# Reading substitutions in a minibinder against DL240_02445

The target is the bacterial probable transcriptional regulatory protein DL240_02445.

Target sequence: MAGHSKWANIKHKKAAQDSKRGKVFSRLSKKISSAARRGGGDEDTNHELRLWVQKAKAANMPNDNIERAILKATGQLEGVTYTDFTYEGYGPGGVAFMLEGSTDNKNRTVANIRHFFSKMGGNLGENGCVAWMFHDTGVITLEQDQVENTDSLMEVALENGAEDFEVEDGVITITSGPEEFMPLRDALNAAGYTEFISDEITKVAETDLSPDLATARSNMKLIDLLEEDDDVENVYHNLELSDEVAEALGAES

Starting binder sequence: RKPPSARLLRLARAVERMHRRNLAQLRRRIARGQPADAVLRFRDRIARTYAYWLGFLRRFAEAEQR

Folding the sequences together gives this model.
């Protein structure tokens, strides 16, 4: 079996997020608020906001909750003030991490995050220590089994600004620049491709690390702790699982 | 035999652009001193991916000849 691609980890991440039902609406609300802070509250001119509102509606989030998340971000909702943060660090074995989120208590948040890193054998670093290697990338992944004609999918992707098209381990991965992501996603939807494992703009590292089993396990636990935290919205890292390590970790599940 | 369509030529240029980006990334990984086994895995992955893209272009070209 060929080695697991970086993009196969996205499939695992999606499943872990979905299994935490109580956090789905909270995560969606935070994504909507973050998108509205970055680009404004109008879905027609803010493609990131449109994406997360579509996802929230598909998950049956009430429209009032969606509107409230937008108003909170644009300062039109009374009450609690949230502040954006970015933290950077290294997991065990030197795996690079970038974190984004929002919080109403920055001291609590940094203390929790520093604790998670230390617990797993890593360290929270200084601003800029790993940011230089991460680049904004549009990523769309699909189950290969739900695509009847991969050549037709590839044709649509190439005609609509795809920068990479990879088929590996039963997963099709299409990447683009961040500006091309929403037009590409819209074109795929129009062509009938609507069931994505993942469809987001994310940060992709220039280099990956493939540590041994023990180190990979510790990094996976660190990722889980960070993603479960109420304040953390995004966890970016450069962990790659070799075939041997991925098989061993899958046997533990 | 029909000449290649403008559409086939655009798809071929897109494939070559994507491959050039992957080759550039391979060179950057080497220049940064990445572990040899990681570099070789990446090289092998992009070679397989490029072969797949060429297969797509061939199938597209064959379909246009019908």
């Amino acid at each position: 079996m060929a080695g697991h691609s970086k993009w196969a980890n996205i499939k695992h991440k999606k499943a872990a997020q979905d299994s935490k039902r109580g956090k789905v609406f909270s995560r969606l609300s935070k994504k909507i608020s973050s998108a509205a802070r970055r680009g404004g509250g109008d879905e027609d001119t803010n493609h990131e906001l449109r994406l997360w509102v579509q996802k929230a509606k598909a998950a049956n989030m009430p429209n009032d909750n969606i509107e409230r998340a937008i108003l909170k971000a644009t300062g039109q909702l009374e009450g609690v003030t949230y502040t954006d943060f970015t933290y950077e660090g290294y997991g065990p074995g030197g795996v690079a991490f970038m974190l984004e989120g929002s919080t109403d208590n920055k001291n609590r948040t940094v203390a929790n995050i520093r604790h998670f890193f230390s617990k797993m054998g890593g360290n929270l670093g200084e601003n800029g220590c790993v940011a230089w290697m991460f680049h904004d990338t549009g990523v769309i992944t699909l189950e290969q089994d739900q695509v009847e004609n991969t050549d037709s999918l590839m044709e649509v992707a190439l005609e609509n600004g795809a920068e990479d098209f990879e088929v590996e381990d039963g997963v099709i991965t299409i990447t683009s620049g961040p500006e091309e992501f929403m037009p590409l996603r819209d074109a795929l939807n129009a062509a009938g491709y609507t069931e994505f494992i993942s469809d987001e703009i994310t940060k992709v590292a220039e280099t990956d690390l493939s540590p041994d089993l023990a180190t990979a396990r510790s990094n996976m636990k660190l990722i889980d702790l960070l993603e479960e935290d109420d304040d953390v919205e995004n966890v970016y890292h450069n962990l790659e699982l070799s075939d041997e390590v991925a098989e061993a970790l899958g046997a533990e599940s | 035999r029909k000449p290649p369509s403008a559409r086939l030529l655009r798809l071929a240029r897109a494939v070559e652009r994507m491959h050039r980006r992957n080759l550039a990334q391979l060179r950057r990984r080497i220049a940064r001193g990445q572990p040899a086994d990681a570099v070789l895995r990446f090289r092998d992955r992009i070679a397989r991916t490029y072969a797949y893209w060429l297969g797509f272009l061939r199938r597209f070209a064959e379909a246009e000849q019908r």

All structures and binding outcomes here are computed predictions, and none has been measured in an experiment.

## Trial 1: R45F

Problem: The starting binder is the first template, meaning the best design so far. What does R45F, in its second helix, do to predicted binding?

Solution: The variant is expected to be a far weaker binder. R45 only grazes the target's E166 and E168, yet with phenylalanine the binder cannot be placed reliably. A positive charge near these glutamates may matter even without close contact.

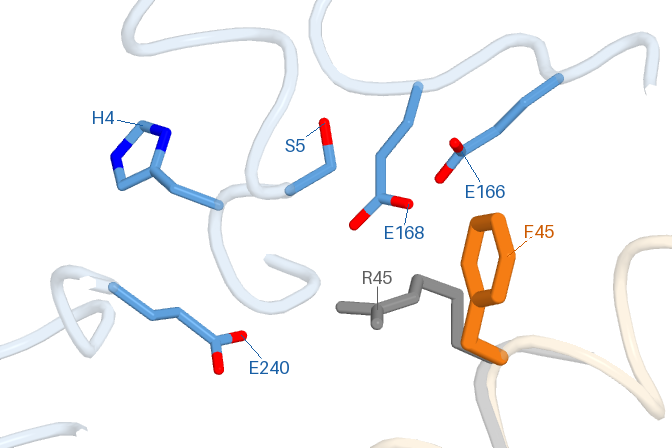
R45F overlaid on the template's pose near target E166 and E168, with the old side chain gray, the new one orange and target residues blue. The close-ups each come from a single predicted structure, whose polar contacts are dashed; a bond that most other predictions lack is treated as absent in the text.

## Trial 2: R59H

Problem: How does the binder fare with R59H, late in helix 2?

Solution: A much weaker binder is expected. The arginine's salt bridge to target D151 becomes a hydrogen bond from histidine, which is shorter and mostly uncharged. Among other changes, binder R21 gains a salt bridge to target E180, while binder R7 loses one to target E159. The missing charge beside D151 is a likely cause of the drop.

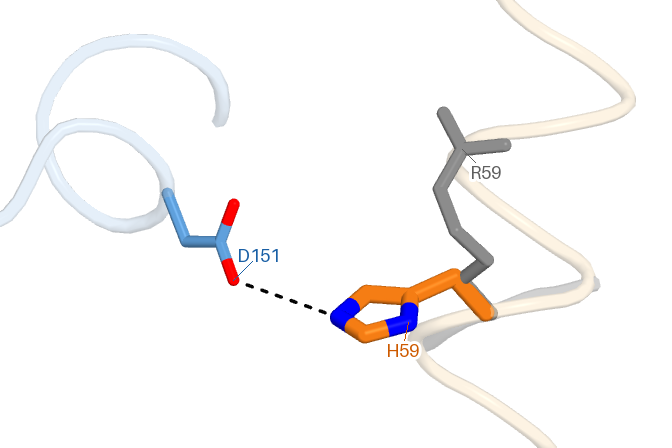
R59H beside target D151, with the old binder overlaid on the new pose.

## Trial 3: F56K

Problem: F56K trades an aromatic ring in helix 2 for a charged side chain. What follows?

Solution: This design is expected to bind far more weakly. F56 lies against the target's D151, M154, E155 and L158, whereas the lysine variant has no dependable modelled position. Despite the acidic neighbours, M154 and L158 probably need a nonpolar partner.

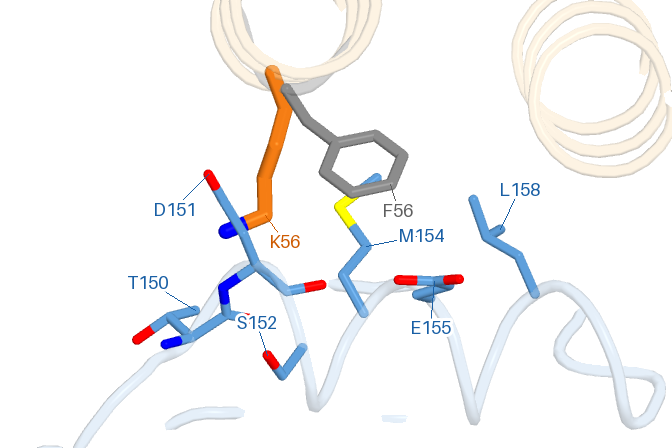
F56K overlaid on the template's pose among target D151, M154, E155 and L158.

## Trial 4: R59E

Problem: What happens when R59E reverses a charge in helix 2?

Solution: The prediction is a far weaker binder. The template has a salt bridge from R59 to target D151, and no trustworthy complex emerges with glutamate. The two negative charges would plausibly repel each other.

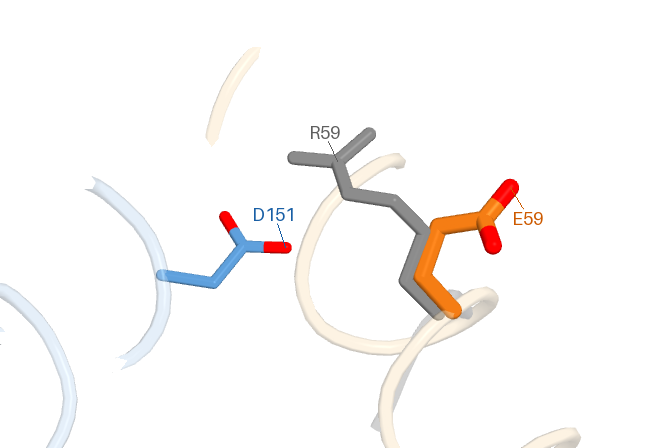
R59E overlaid on the template's pose next to target D151.

## Trial 5: R7F

Problem: Does R7F, early in helix 1, help or hurt?

Solution: It is expected to make the binder much weaker. R7 rests against target E155 and forms salt bridges with both E155 and E159, while the variant's placement is uncertain. Phenylalanine cannot pair with either carboxylate, which may explain the loss.

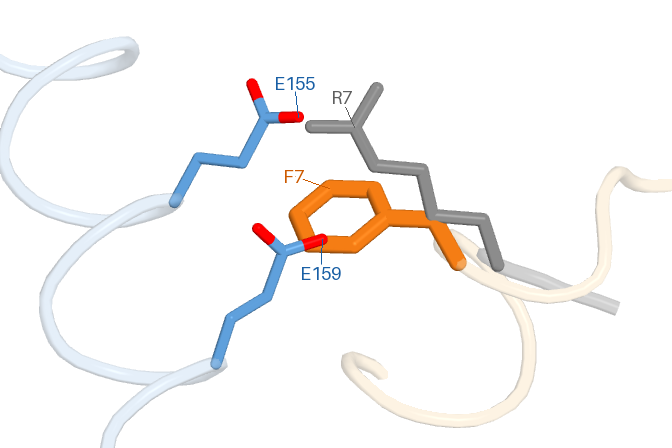
R7F overlaid on the template's pose near target E155 and E159.

## Trial 6: R45K

Problem: R45K exchanges one basic residue for another in helix 2. How does it compare with the template?

Solution: The two are expected to bind about equally well. Where arginine only skims target E166 and E168, lysine lies against both and forms a salt bridge with E166. Taken with R45F, this suggests that keeping the charge matters more than tightening the contact. The template retains R45.

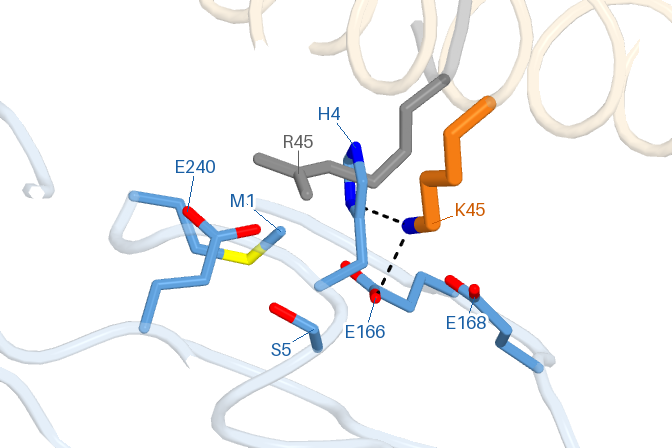
R45K with target residues including S5, E166 and E168.

## Trial 7: R59D

Problem: What is the effect of R59D, which puts a short acidic side chain in helix 2?

Solution: Expect a far weaker binder. Aspartate cannot reproduce the arginine's salt bridge to target D151, and the modelled complex is unreliable. As with glutamate, placing like charges together is a probable cause.

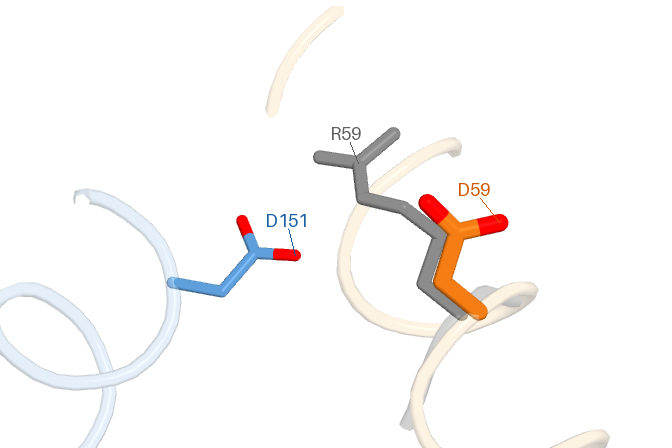
R59D overlaid on the template's pose beside target D151.

## Trial 8: R7K

Problem: How does predicted binding respond to R7K in helix 1?

Solution: The variant is expected to be a stronger binder, and it becomes the template. K7 lies against target E155 and E159, although of the arginine's salt bridges it keeps only the one to E155. Further along the helix, binder R29 gains a hydrogen bond to the backbone of target E206. Lysine preserves the charge that R7F removes, and its smaller tip may fit these glutamates better.

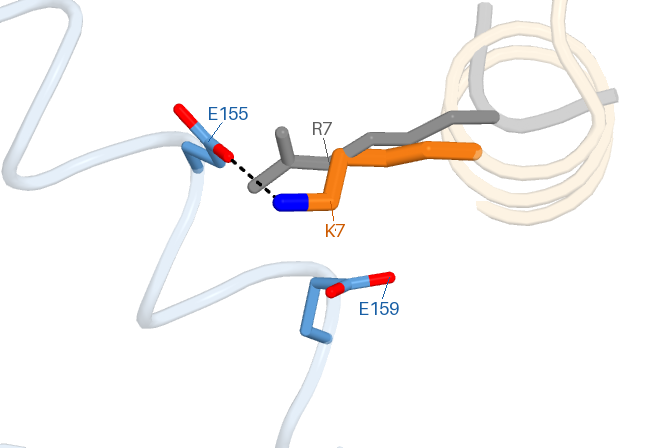
R7K with target E155 and E159.

## Trial 9: R59Y

Problem: With K7 in the template, what does R59Y in helix 2 do?

Solution: A far weaker binder is predicted. Tyrosine replaces the salt-bridge partner of target D151, and no convincing arrangement of the complex results. Histidine, glutamate, aspartate and tyrosine all lack a dependable positive charge, so that is probably what this position needs.

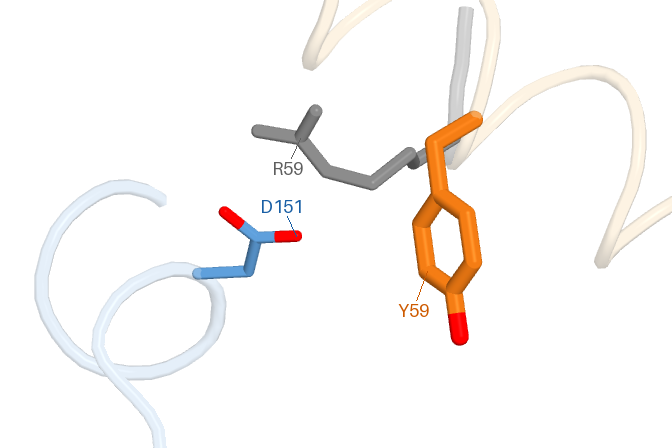
R59Y overlaid on the template's pose near target D151.

## Trial 10: T49L

Problem: T49L puts a larger, nonpolar residue in helix 2. What is the result?

Solution: Expected binding is about the same, and T49 stays. Threonine hardly reaches target D164 and F165, while leucine settles against D164. The binder also shifts: its V15 meets target L158 and its R29 meets target H135, but its M18 loses contact with target L158 and D164. These gains and losses may cancel.

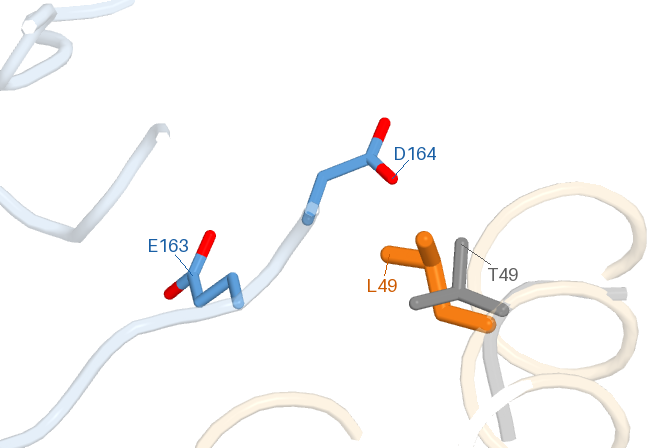
T49L near target E163 and D164, with the old binder overlaid on the new pose.

## Trial 11: W53Y

Problem: What comes of W53Y, a swap of aromatic residues in helix 2?

Solution: The variant is expected to bind much like the template, which keeps W53. Tryptophan contacts target M154 and D164 and hydrogen-bonds to the backbone of target F165. Tyrosine gives up D164 but preserves the other interactions as the binder shifts. Its ring and hydroxyl appear to be adequate stand-ins for the indole.

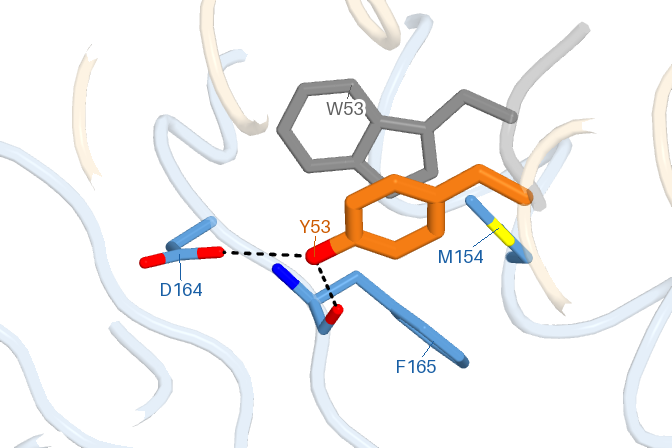
W53Y with target M154, D164 and F165.

## Trial 12: M18Y

Problem: How does the design fare with M18Y, in the middle of helix 1?

Solution: It is expected to be a much weaker binder. M18 sits against target L158, E163 and D164. Tyrosine keeps L158 and E163, exchanges D164 for target A162, and hydrogen-bonds to the A162 backbone. These contacts do not explain so large a drop, though a rigid ring may suit the site less well than flexible methionine.

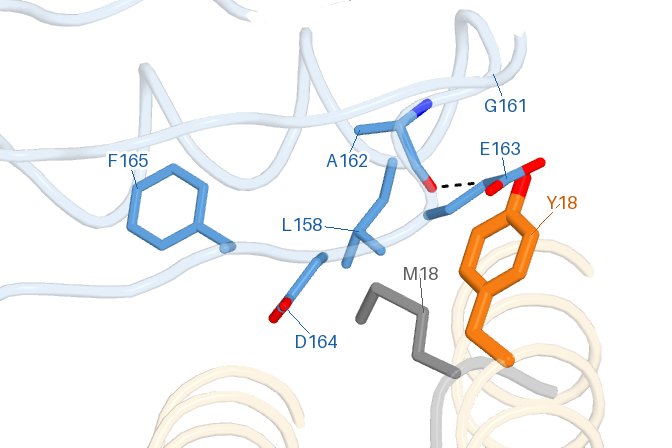
M18Y among target L158, A162, E163 and D164.

## Trial 13: R29Q

Problem: R29Q removes a positive charge late in helix 1. How does predicted binding change, if at all?

Solution: A stronger binder is expected, and Q29 joins K7 in the template. Like arginine, glutamine hydrogen-bonds to the backbone of target E206, and it also fits against target T207. Binder Q25 and R28 now rest against E206, whose salt bridge passes from binder R32 to R28. A backbone hydrogen bond needs no charge, and the shorter amide may let its neighbours settle more favorably.

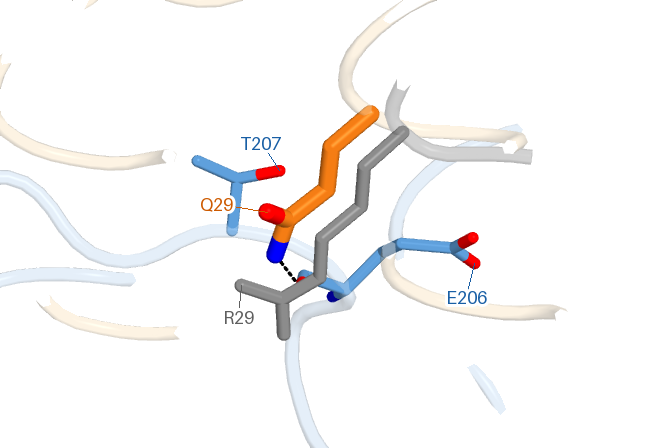
R29Q with target E206 and T207.

## Trial 14: F60T

Problem: What does F60T, a change to a small polar residue late in helix 2, do?

Solution: Predicted binding is essentially unchanged, so F60 remains. The phenylalanine touches target E155, whereas threonine makes no lasting contact with the target. Target L158 loses contact with binder F56 but gains it with binder A14. The ring at position 60 seems to contribute little.

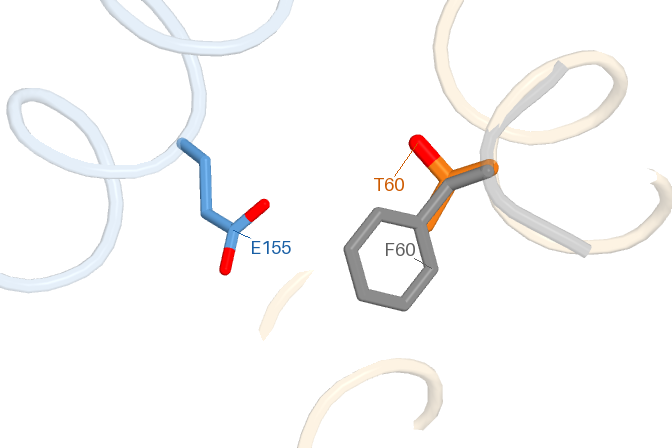
F60T near target E155.

## Trial 15: R32Y

Problem: How does R32Y, at the end of helix 1, compare with the template?

Solution: It is expected to be a similarly strong binder, and R32 is kept. Both side chains lie against target W132, with no contact changes elsewhere. Either a flat guanidinium group or an aromatic ring can presumably cover the tryptophan.

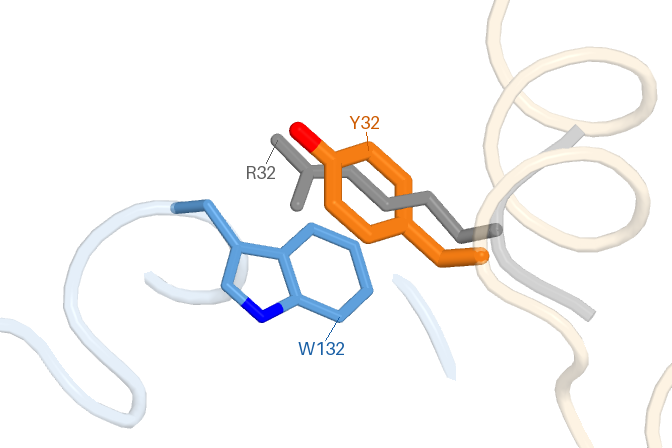
R32Y beside target W132.

## Trial 16: W53Q

Problem: W53Q replaces a large ring system in helix 2 with an amide. What happens?

Solution: Little change in binding is expected, and the substitution is not carried forward. Glutamine preserves the contact with target M154 and the hydrogen bond to the target's F165 backbone. It also hydrogen-bonds to target D164, which tryptophan simply rests against. Together with W53Y, this suggests that reaching M154 and the F165 backbone matters more than aromaticity.

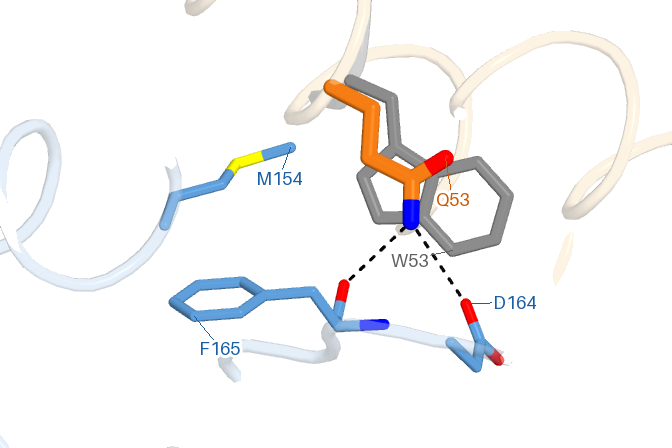
W53Q with target M154, D164 and F165.

## The resulting design

The best design overall is R7K/R29Q, which is expected to be a far stronger binder than the starting sequence. Its interface is modelled with confidence.

Final binder sequence: RKPPSAKLLRLARAVERMHRRNLAQLRRQIARGQPADAVLRFRDRIARTYAYWLGFLRRFAEAEQR

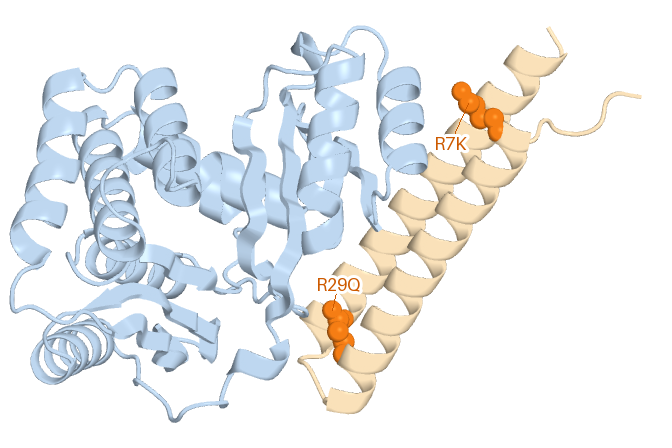
The whole final complex, with the target pale blue, the binder pale orange and the side chains of R7K/R29Q as orange spheres.

## What this target wants from a binder

The predictions favor positive charges at particular places along this acidic surface. They prefer arginine at binder position 59 for target D151, lysine at 7 for target E155 and E159, and either residue at 45 near target E166. At position 29, which bonds to the target's E206 backbone, they prefer neutral glutamine to arginine. In the final model, binder R10, R21 and R28 add salt bridges to target E159, E163 and E206 respectively, though no trial tests them.

Around the target's nonpolar M154 and L158, the predictions favor keeping binder F56 and M18. Binder position 53 accepts tryptophan, tyrosine or glutamine, each of which reaches M154 and hydrogen-bonds to the target's F165 backbone. Positions 32, 49 and 60 each tolerate the one substitution tried.

The changes to avoid, by these predictions, are phenylalanine at 7 or 45, an acidic or largely neutral residue at 59, lysine at 56 and tyrosine at 18.